# Mutating a nanobody against a DNA repair methyltransferase

A tryptophan on one of the target's helices marks the binding site, with loops and acidic side chains nearby. The target is methylated-DNA--protein-cysteine methyltransferase from Arachidicoccus soli, possibly just one domain of it, and the binder is a nanobody. All structures and changes in binding here are computed, and no measurement confirms them.

Target: MIFRRKQSNIAFSKKSSISRYYITFTKDTMLYYSYIETPVGLMQIEANEVATTSILFVDEKEDDIEESSLTKMAAKQLNEYFDKKRKSFNIPLAIDGSAFQQSVWEHVEGIPFGKTATYLHVSKQLNNAGSVRAVGAANGKNRFAIVIPCHRVIAANGGLTGYAWGLWRKEWLLQHEGVIKQTKLFD

Starting nanobody: QVQLQESGGGLVQAGGSLRLSCAASGTTISNYPNGWYRQAPGKEREFVATISKGGNKFYADSVKGRFTISRDNAKNTVYLQMNSLKPEDTAVYYCAVFGNGPHSQEYWGQGTQVTVSS

The predicted pose of the binder on its target:
């Protein structure tokens, strides 16, 4: 991991569908947790006082956790997504990653509910700054399941190829969003 | 060697009921999400129901109120009670056990045919 100072990465760039904070939290920051049970497993929402720091699939709840208004708000939005009452999110995110990773996630965030993009399309949107493989690797480091919708990025032949939380979840999420899978090419 | 064995499929008249069973070996299914999926001829496999590790139950809209998923942890078995069956429910029904975490694995049964006649 490349160590770097984060002042230049604190950005108040906002998109119409999501508010974003590019911040890092300091050591000893109080962390808050909420959990939701979903058709695709248990999700943990982690936040500091300012922004959501991760949204992950986990095996079990942590002991001795405290909720915050922010984790509860994110949990509500995710429950609404699973209930088909929400198609976009308004959750403050604490983004931590390389400049390349952040640029990938920013483009991926723009893919609407029920739509997909290819890894190649994303690479081209970055002026080929990274290869298709590098885009896939950046998606594998996504810490915000569903809210940064890397499940919407697929291979050119329609193959799902990979997902940080398992291909069965990627398939489920795409079907939930009404995406019809493209027939796979021969091996 | 995780193995999933479905049973309970068959031919039933519309409005009838069936209970599917999925007996598992090689894993403790209560540690993971378990699900039922179905595939009709010419269609993609679709979600029917899931029971979470914590016992919470989720259903596709097309089956809510008619189907009930349940799990017997002592028998390591997941069930699908199907009531008020419609011809549209005709499909091969698959049980599945999904792993947790970032490297989740998925295990599928062989499927059991359910045919609902009008």
């Amino acid at each position: 991991m490349i160590f770097r100072r984060k002042q230049s990465n604190i950005a108040f760039s906002k998109k119409s569908s999501i508010s974003r904070y590019y911040i890092t939290f300091t050591k000893d920051t109080m962390l808050y947790y909420s959990y939701i049970e979903t058709p695709v497993g248990l999700m943990q929402i982690e936040a500091n006082e300012v922004a959501t720091t991760s949204i992950l699939f986990v095996d079990e709840k942590e002991d001795d956790i405290e909720e915050s208004s922010l984790t509860k708000m994110a949990a509500k939005q995710l429950n609404e997504y699973f209930d088909k009452k929400r198609k976009s999110f308004n959750i403050p995110l604490a983004i931590d990653g390389s400049a390349f990773q952040q640029s990938v996630w920013e483009h991926v965030e723009g893919i609407p509910f029920g739509k997909t993009a290819t890894y190649l399309h994303v690479s081209k949107q970055l002026n080929n700054a990274g290869s298709v493989r590098a885009v896939g690797a950046a998606n594998g480091k996504n810490r915000f399941a569903i809210v940064i919708p890397c499940h919407r990025v697929i291979a050119a032949n329609g193959g799902l190829t990979g997902y940080a939380w398992g291909l069965w979840r990627k398939e489920w999420l795409l079907q939930h969003e009404g995406v019809i899978k493209q027939t796979k090419l021969f091996d | 060697q995780v193995q999933l064995q479905e049973s309970g499929g068959g031919l039933v008249q519309a409005g009838g009921s069936l209970r599917l069973s999925c007996a598992a070996s090689g894993t403790t299914i209560s540690n993971y999400p378990n699900g039922w999926y179905r595939q009709a001829p010419g269609k993609e496999r679709e979600f029917v129901a899931t029971i979470s590790k914590g016992g919470n139950k989720f259903y596709a809209d097309s089956v809510k109120g008619r189907f009930t998923i349940s799990r017997d942890n002592a028998k390591n078995t997941v069930y699908l009670q199907m009531n008020s069956l419609k011809p549209e429910d005709t499909a091969v029904y698959y049980c599945a056990v999904f792993g947790n975490g970032p490297h989740s694995q998925e295990y599928w049964g062989q499927g059991t045919q359910v045919t609902v006649s009008s």

Numbering runs sequentially along each chain rather than by an antibody scheme. Residues are the nanobody's unless marked as the target's. Each mutant is built on and compared with the baseline, the best design so far.

## N100→P and G101→D

Problem: How do proline and aspartate fare in CDR3?

Solution: The pair is predicted to be harmless, and the baseline stays. P100 mostly gives up its packing on target D59. D101 packs on target F57 and V58 and forms a salt bridge with target R169, but sits near the like charge of target D59. Gains and costs may cancel.

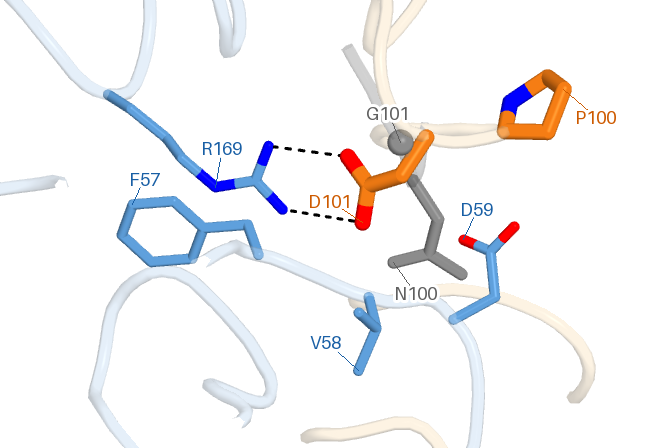
N100→P and G101→D beside target F57, V58, D59 and R169, with old side chains gray, new ones orange and the target blue. Here and below, any dashes link polar atoms that lie close in one sampled model; only those that persist from model to model count as bonds in the text.

## S52→T, F58→L and E106→S

Problem: What follows from changing two CDR2 residues and shortening one in CDR3?

Solution: This mutant is far inferior by the score and has no reliable pose. In the baseline, S52 hydrogen-bonds to target E37, F58 lies against target E37, T38 and P39, and E106 against target W168. Smaller side chains at 58 and 106 may cover those surfaces poorly.

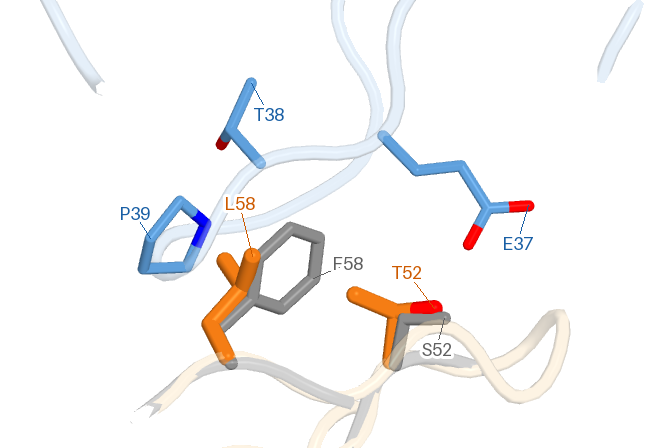
Overlay of F58→L and S52→T at target E37, T38 and P39.

## F58→L and F98→H

Problem: What if phenylalanines in CDR2 and CDR3 both change?

Solution: The prediction is very harmful, with no dependable pose. Leucine lacks the flat face that F58 offers target P39, and histidine is more polar than F98, which rests on target W168. Either could matter.

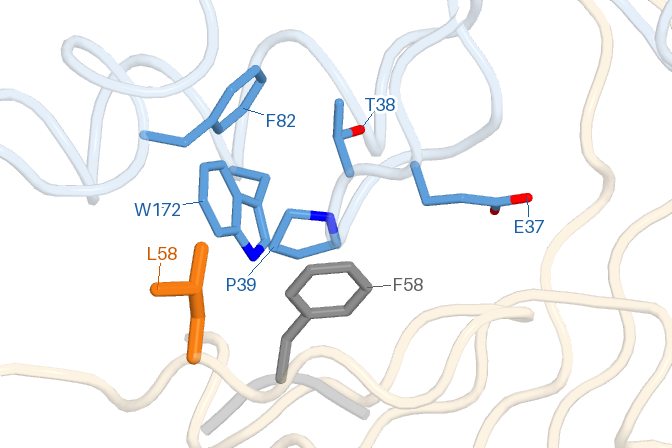
F58→L with target E37, T38, P39, F82 and W172.

## N56→Q, F58→L and G99→R

Problem: How does leucine at 58 do alongside glutamine and arginine?

Solution: It scores as far inferior, and its placement is uncertain. N56 packs on target E37, while G99 only grazes target W168 and R169. Arginine could be repelled by the latter, though F58→L is a recurring suspect.

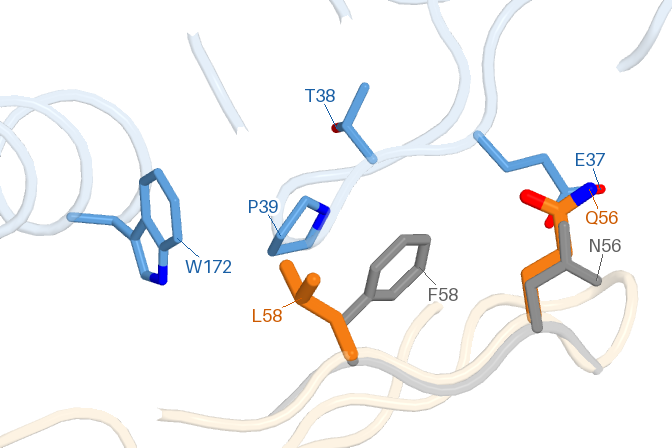
Overlay of F58→L and N56→Q near target E37, T38, P39 and W172.

## F58→Y and P102→V

Problem: What do a hydroxyl in CDR2 and a valine in CDR3 bring?

Solution: Together they are predicted to be very harmful, leaving no trustworthy pose. Tyrosine keeps the ring that meets target P39, but its hydroxyl may not fit. Alternatively, losing P102, which skims target A164 to G166, may loosen CDR3.

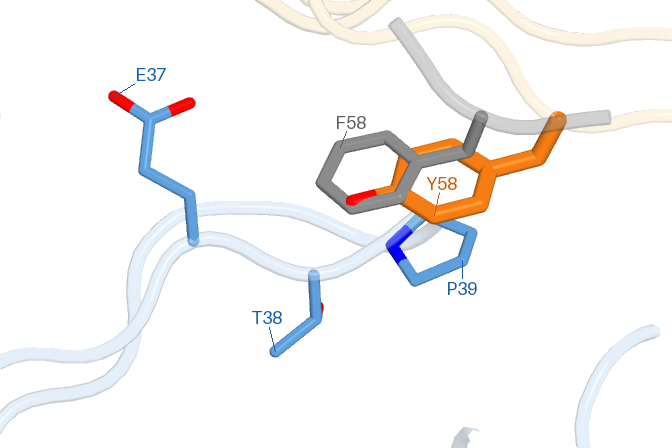
F58→Y beside target E37, T38 and P39.

## T50→F and G101→L

Problem: What happens with larger hydrophobic residues in CDR2 and CDR3?

Solution: By the score the mutant is far inferior, and no pose is convincing. T50 packs on target P39, and the G101 backbone hydrogen-bonds to target R169. Phenylalanine may crowd the former, or leucine may suit the charged surroundings poorly.

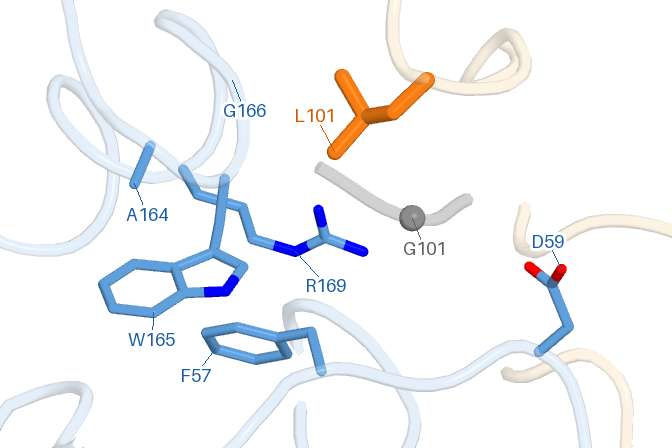
Overlay of G101→L among target F57, D59, A164, W165, G166 and R169.

## P33→L, T50→H and G99→Y

Problem: What comes of enlarging one residue in each CDR?

Solution: The mutant is far superior by the score and becomes the baseline. Where P33 only brushes target G41, L33 packs on target V40 and W168. H50 trades packing on target P39 for a hydrogen bond to its backbone, while Y99 makes little contact.

Elsewhere, N100 gains a hydrogen bond to target R169. S52 and F58 lose contacts with target E37, and S104 loses its hydrogen bond to target W168. The new hydrophobic packing and backbone bond plausibly outweigh these losses, but no mutation is isolated.

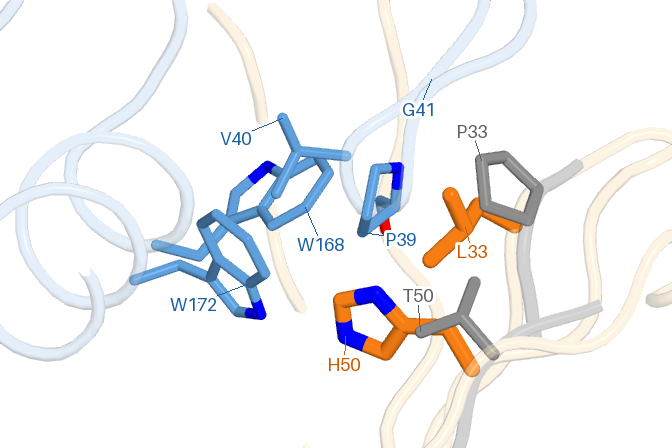
T50→H and P33→L with target P39, V40, G41, W168 and W172.

## L33→V, F58→Q and F98→I

Problem: How does the baseline respond to smaller residues in all three CDRs?

Solution: The changes are predicted to be very harmful, and the pose is unresolved. Valine and isoleucine may cover target W168 less well than L33 and F98, while glutamine puts a polar group where F58 meets target T38 and P39.

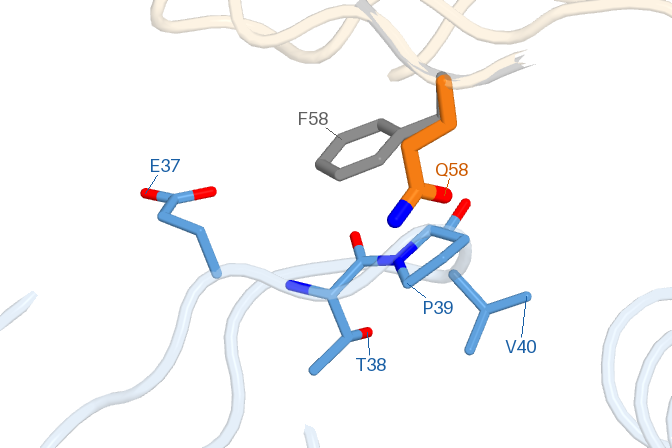
Overlay of F58→Q at target E37, T38, P39 and V40.

## N31→Y and N100→Q

Problem: What do a CDR1 tyrosine and a longer CDR3 amide do?

Solution: They are predicted to be helpful, and both carry forward. Position 31 has no steady target contact before or after. Q100 exchanges hydrogen bonds to target D59 and R169 for light contacts extending to target G41 and L42. N56 gains a hydrogen bond to target E37, and framework E44 loses one to the backbone of target K181. These contacts do not clearly explain the gain.

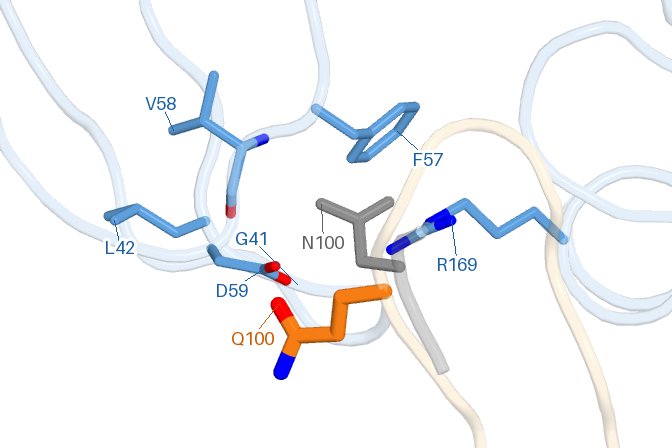
N100→Q among target G41, L42, F57, V58, D59 and R169.

## L33→Y, F98→V and G101→R

Problem: What if positions 33 and 101 grow while 98 shrinks?

Solution: The result is far inferior by the score, without a credible pose. L33 and F98 both rest on target W168, so tyrosine may crowd it while valine leaves a gap. Arginine at 101 also brings positive charge near target R169.

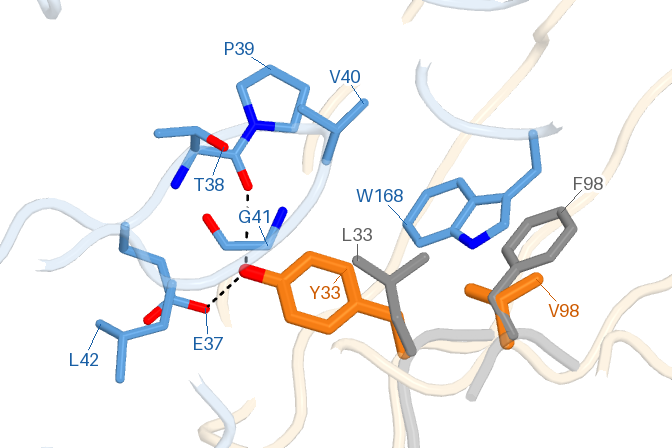
L33→Y and F98→V with target E37 through L42 and W168.

## S52→K, F98→T and S104→M

Problem: How do two long side chains combine with threonine at 98?

Solution: This set is predicted to be very harmful and yields no firm pose. S52 is only lightly in touch with target E37, and S104 with target G166 and W168. Longer replacements may not fit, and threonine removes the aromatic packing on target W168.

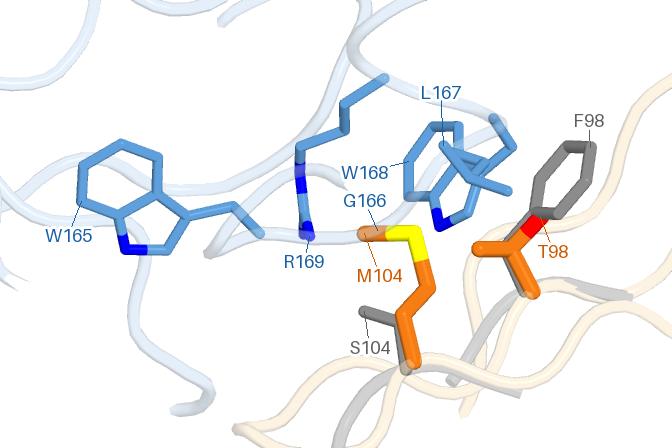
Overlay of S104→M and F98→T at target W165 through R169.

## L33→P, S52→N and F98→L

Problem: What happens when proline returns to CDR1 with two other mutations?

Solution: The mutant is far inferior by the score and docks differently. P33 and L98 leave target W168, meeting target A94 and target N48 and V50 respectively. N52 has no steady contact. Weaker packing on the tryptophan may explain the move.

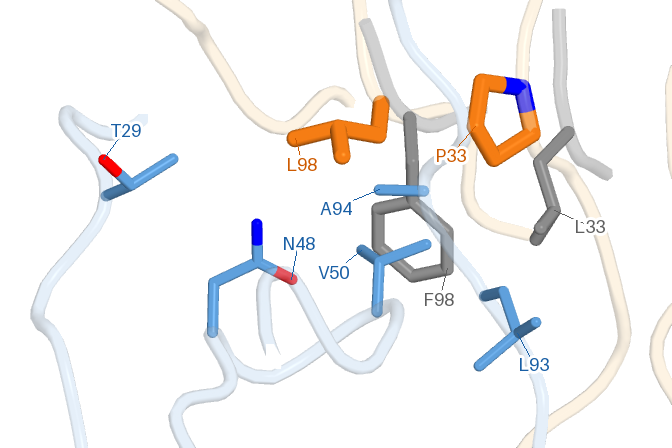
Overlay of L33→P and F98→L with target T29, N48, V50, L93 and A94.

## N56→R and F58→T

Problem: How do arginine and threonine fare in CDR2?

Solution: A large harmful effect is predicted, with no reliable pose. Arginine could in principle pair with target E37, to which N56 hydrogen-bonds. Threonine, however, offers target T38 and P39 much less surface than F58.

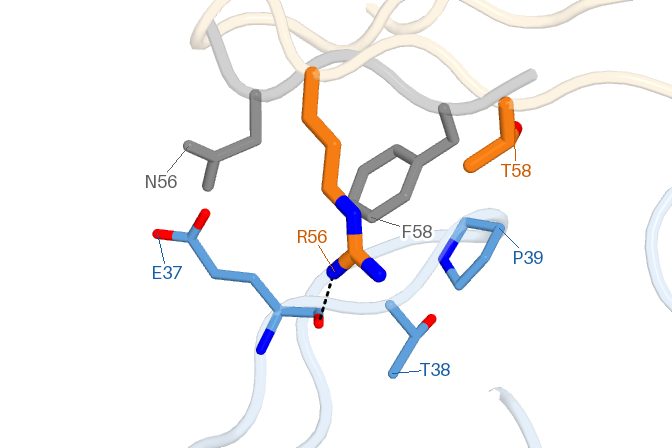
N56→R and F58→T beside target E37, T38 and P39.

## F58→P, F98→W and E106→G

Problem: What do proline in CDR2 and tryptophan and glycine in CDR3 produce?

Solution: They produce a mutant that is far inferior by the score and sits differently. P58 lands on target N90 to P92, W98 on target E49 and V50, and G106 near target F25. All three abandon target P39 or W168, so a larger ring at 98 does not hold the site in this combination.

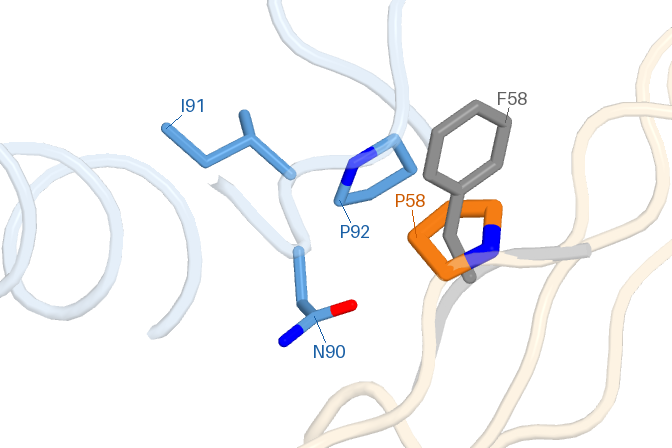
Overlay of F58→P with target N90, I91 and P92.

## H50→M, G101→N and P102→I

Problem: What follows from methionine in CDR2 and two neighboring CDR3 mutations?

Solution: The trio is predicted to be very harmful. M50 loses histidine's hydrogen bond to the target P39 backbone and most of its packing on target W168. N101 still only grazes target D59, and I102 loses touch. L33 gains packing on target G41, but N56 loses its bond to target E37. Losing H50 is a plausible, unisolated cause.

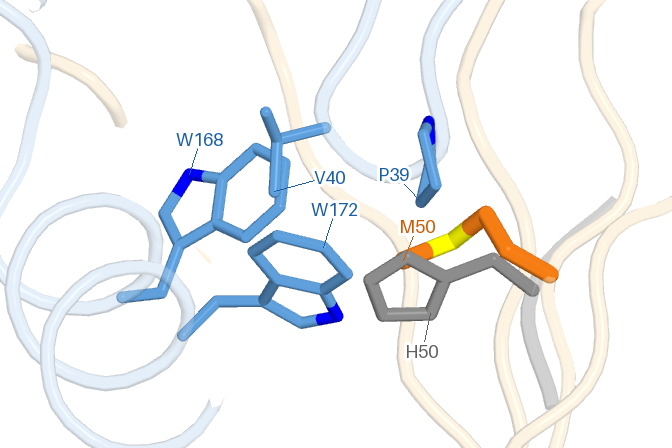
H50→M with target P39, V40, W168 and W172.

## Y99→E, G101→E and S104→H

Problem: How does CDR3 do with two glutamates and a histidine?

Solution: By the score it is far inferior, and the pose shifts. H104 packs on target W165 and G166, but neither glutamate keeps a steady contact, perhaps because target D59 repels them. Framework F47 also loses its backbone hydrogen bond to target Q175.

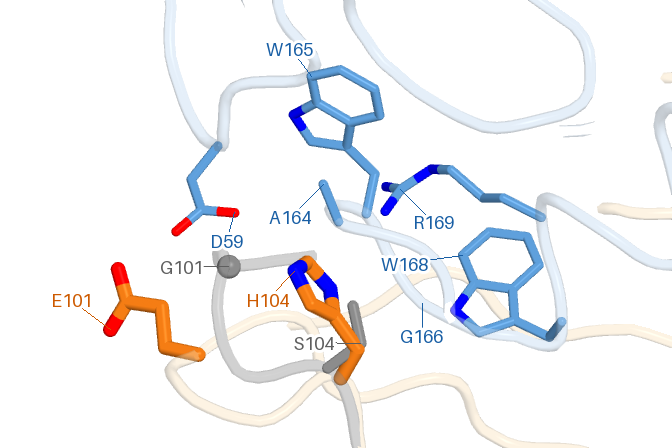
S104→H and G101→E near target D59, A164, W165, G166, W168 and R169.

## S52→T, N56→K and S104→G

Problem: What do threonine and lysine in CDR2 do with glycine in CDR3?

Solution: The mutant is superior by the score and becomes the baseline. T52 packs on and hydrogen-bonds to target E37, which serine only grazes. K56 loses asparagine's hydrogen bond but keeps its packing, placing positive charge near that acid. G104 stays in light contact with target G166 and W168, and Q100 gains packing on target L42. S52→T also appears in an inferior mutant, so its value seems to depend on context.

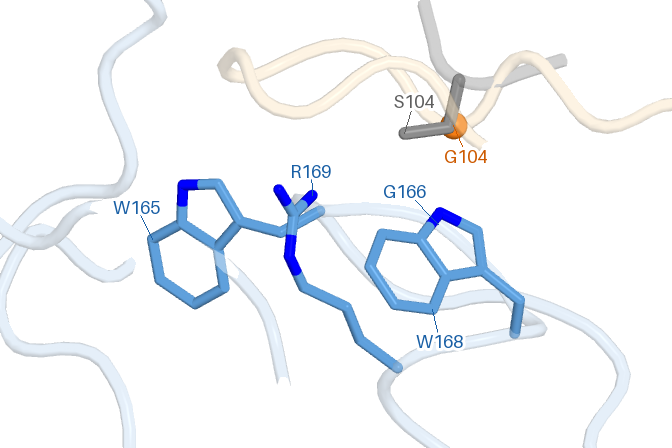
S104→G beside target W165, G166, W168 and R169.

## What the predictions favor

The best design combines N31→Y, P33→L, T50→H, S52→T, N56→K, G99→Y, N100→Q and S104→G. It is far superior to the start by the score, and its predicted interface is confident.

Final nanobody: QVQLQESGGGLVQAGGSLRLSCAASGTTISYYLNGWYRQAPGKEREFVAHITKGGKKFYADSVKGRFTISRDNAKNTVYLQMNSLKPEDTAVYYCAVFYQGPHGQEYWGQGTQVTVSS

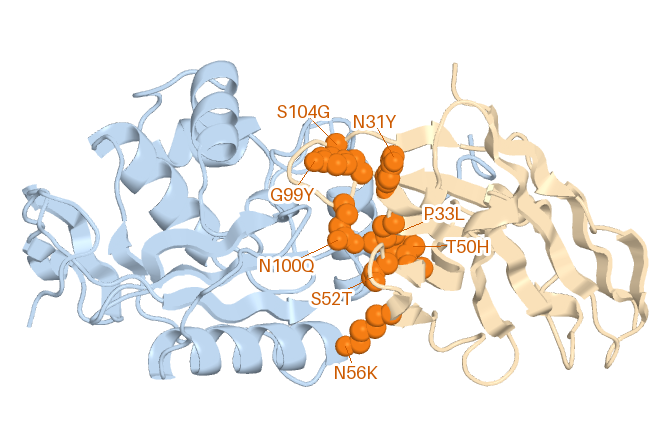
The whole final complex, with the target pale blue, the nanobody pale orange and side chains that differ from the start as orange spheres.

The predictions favor surrounding target W168 with leucine at 33, histidine at 50, phenylalanine at 98 and glutamate at 106. H50 also hydrogen-bonds to the backbone of target P39, while F58 covers target T38 and P39.

The acidic edge suits polar and positive partners: T52 and K56 at target E37, and K53 at target D59 and E60. In CDR3, Q100 reaches target G41, L42 and D59, and the backbone at 100 and 101 bonds to target R169. The framework adds F47 on target W172 and a salt bridge from R45 to target E171.

The predictions discourage replacing F58 or F98, since every mutant that does so is far inferior, although neither is changed alone. They also suggest keeping L33 and H50 and avoiding long side chains at 101 and 104, with the same caution that these changes always come in combination.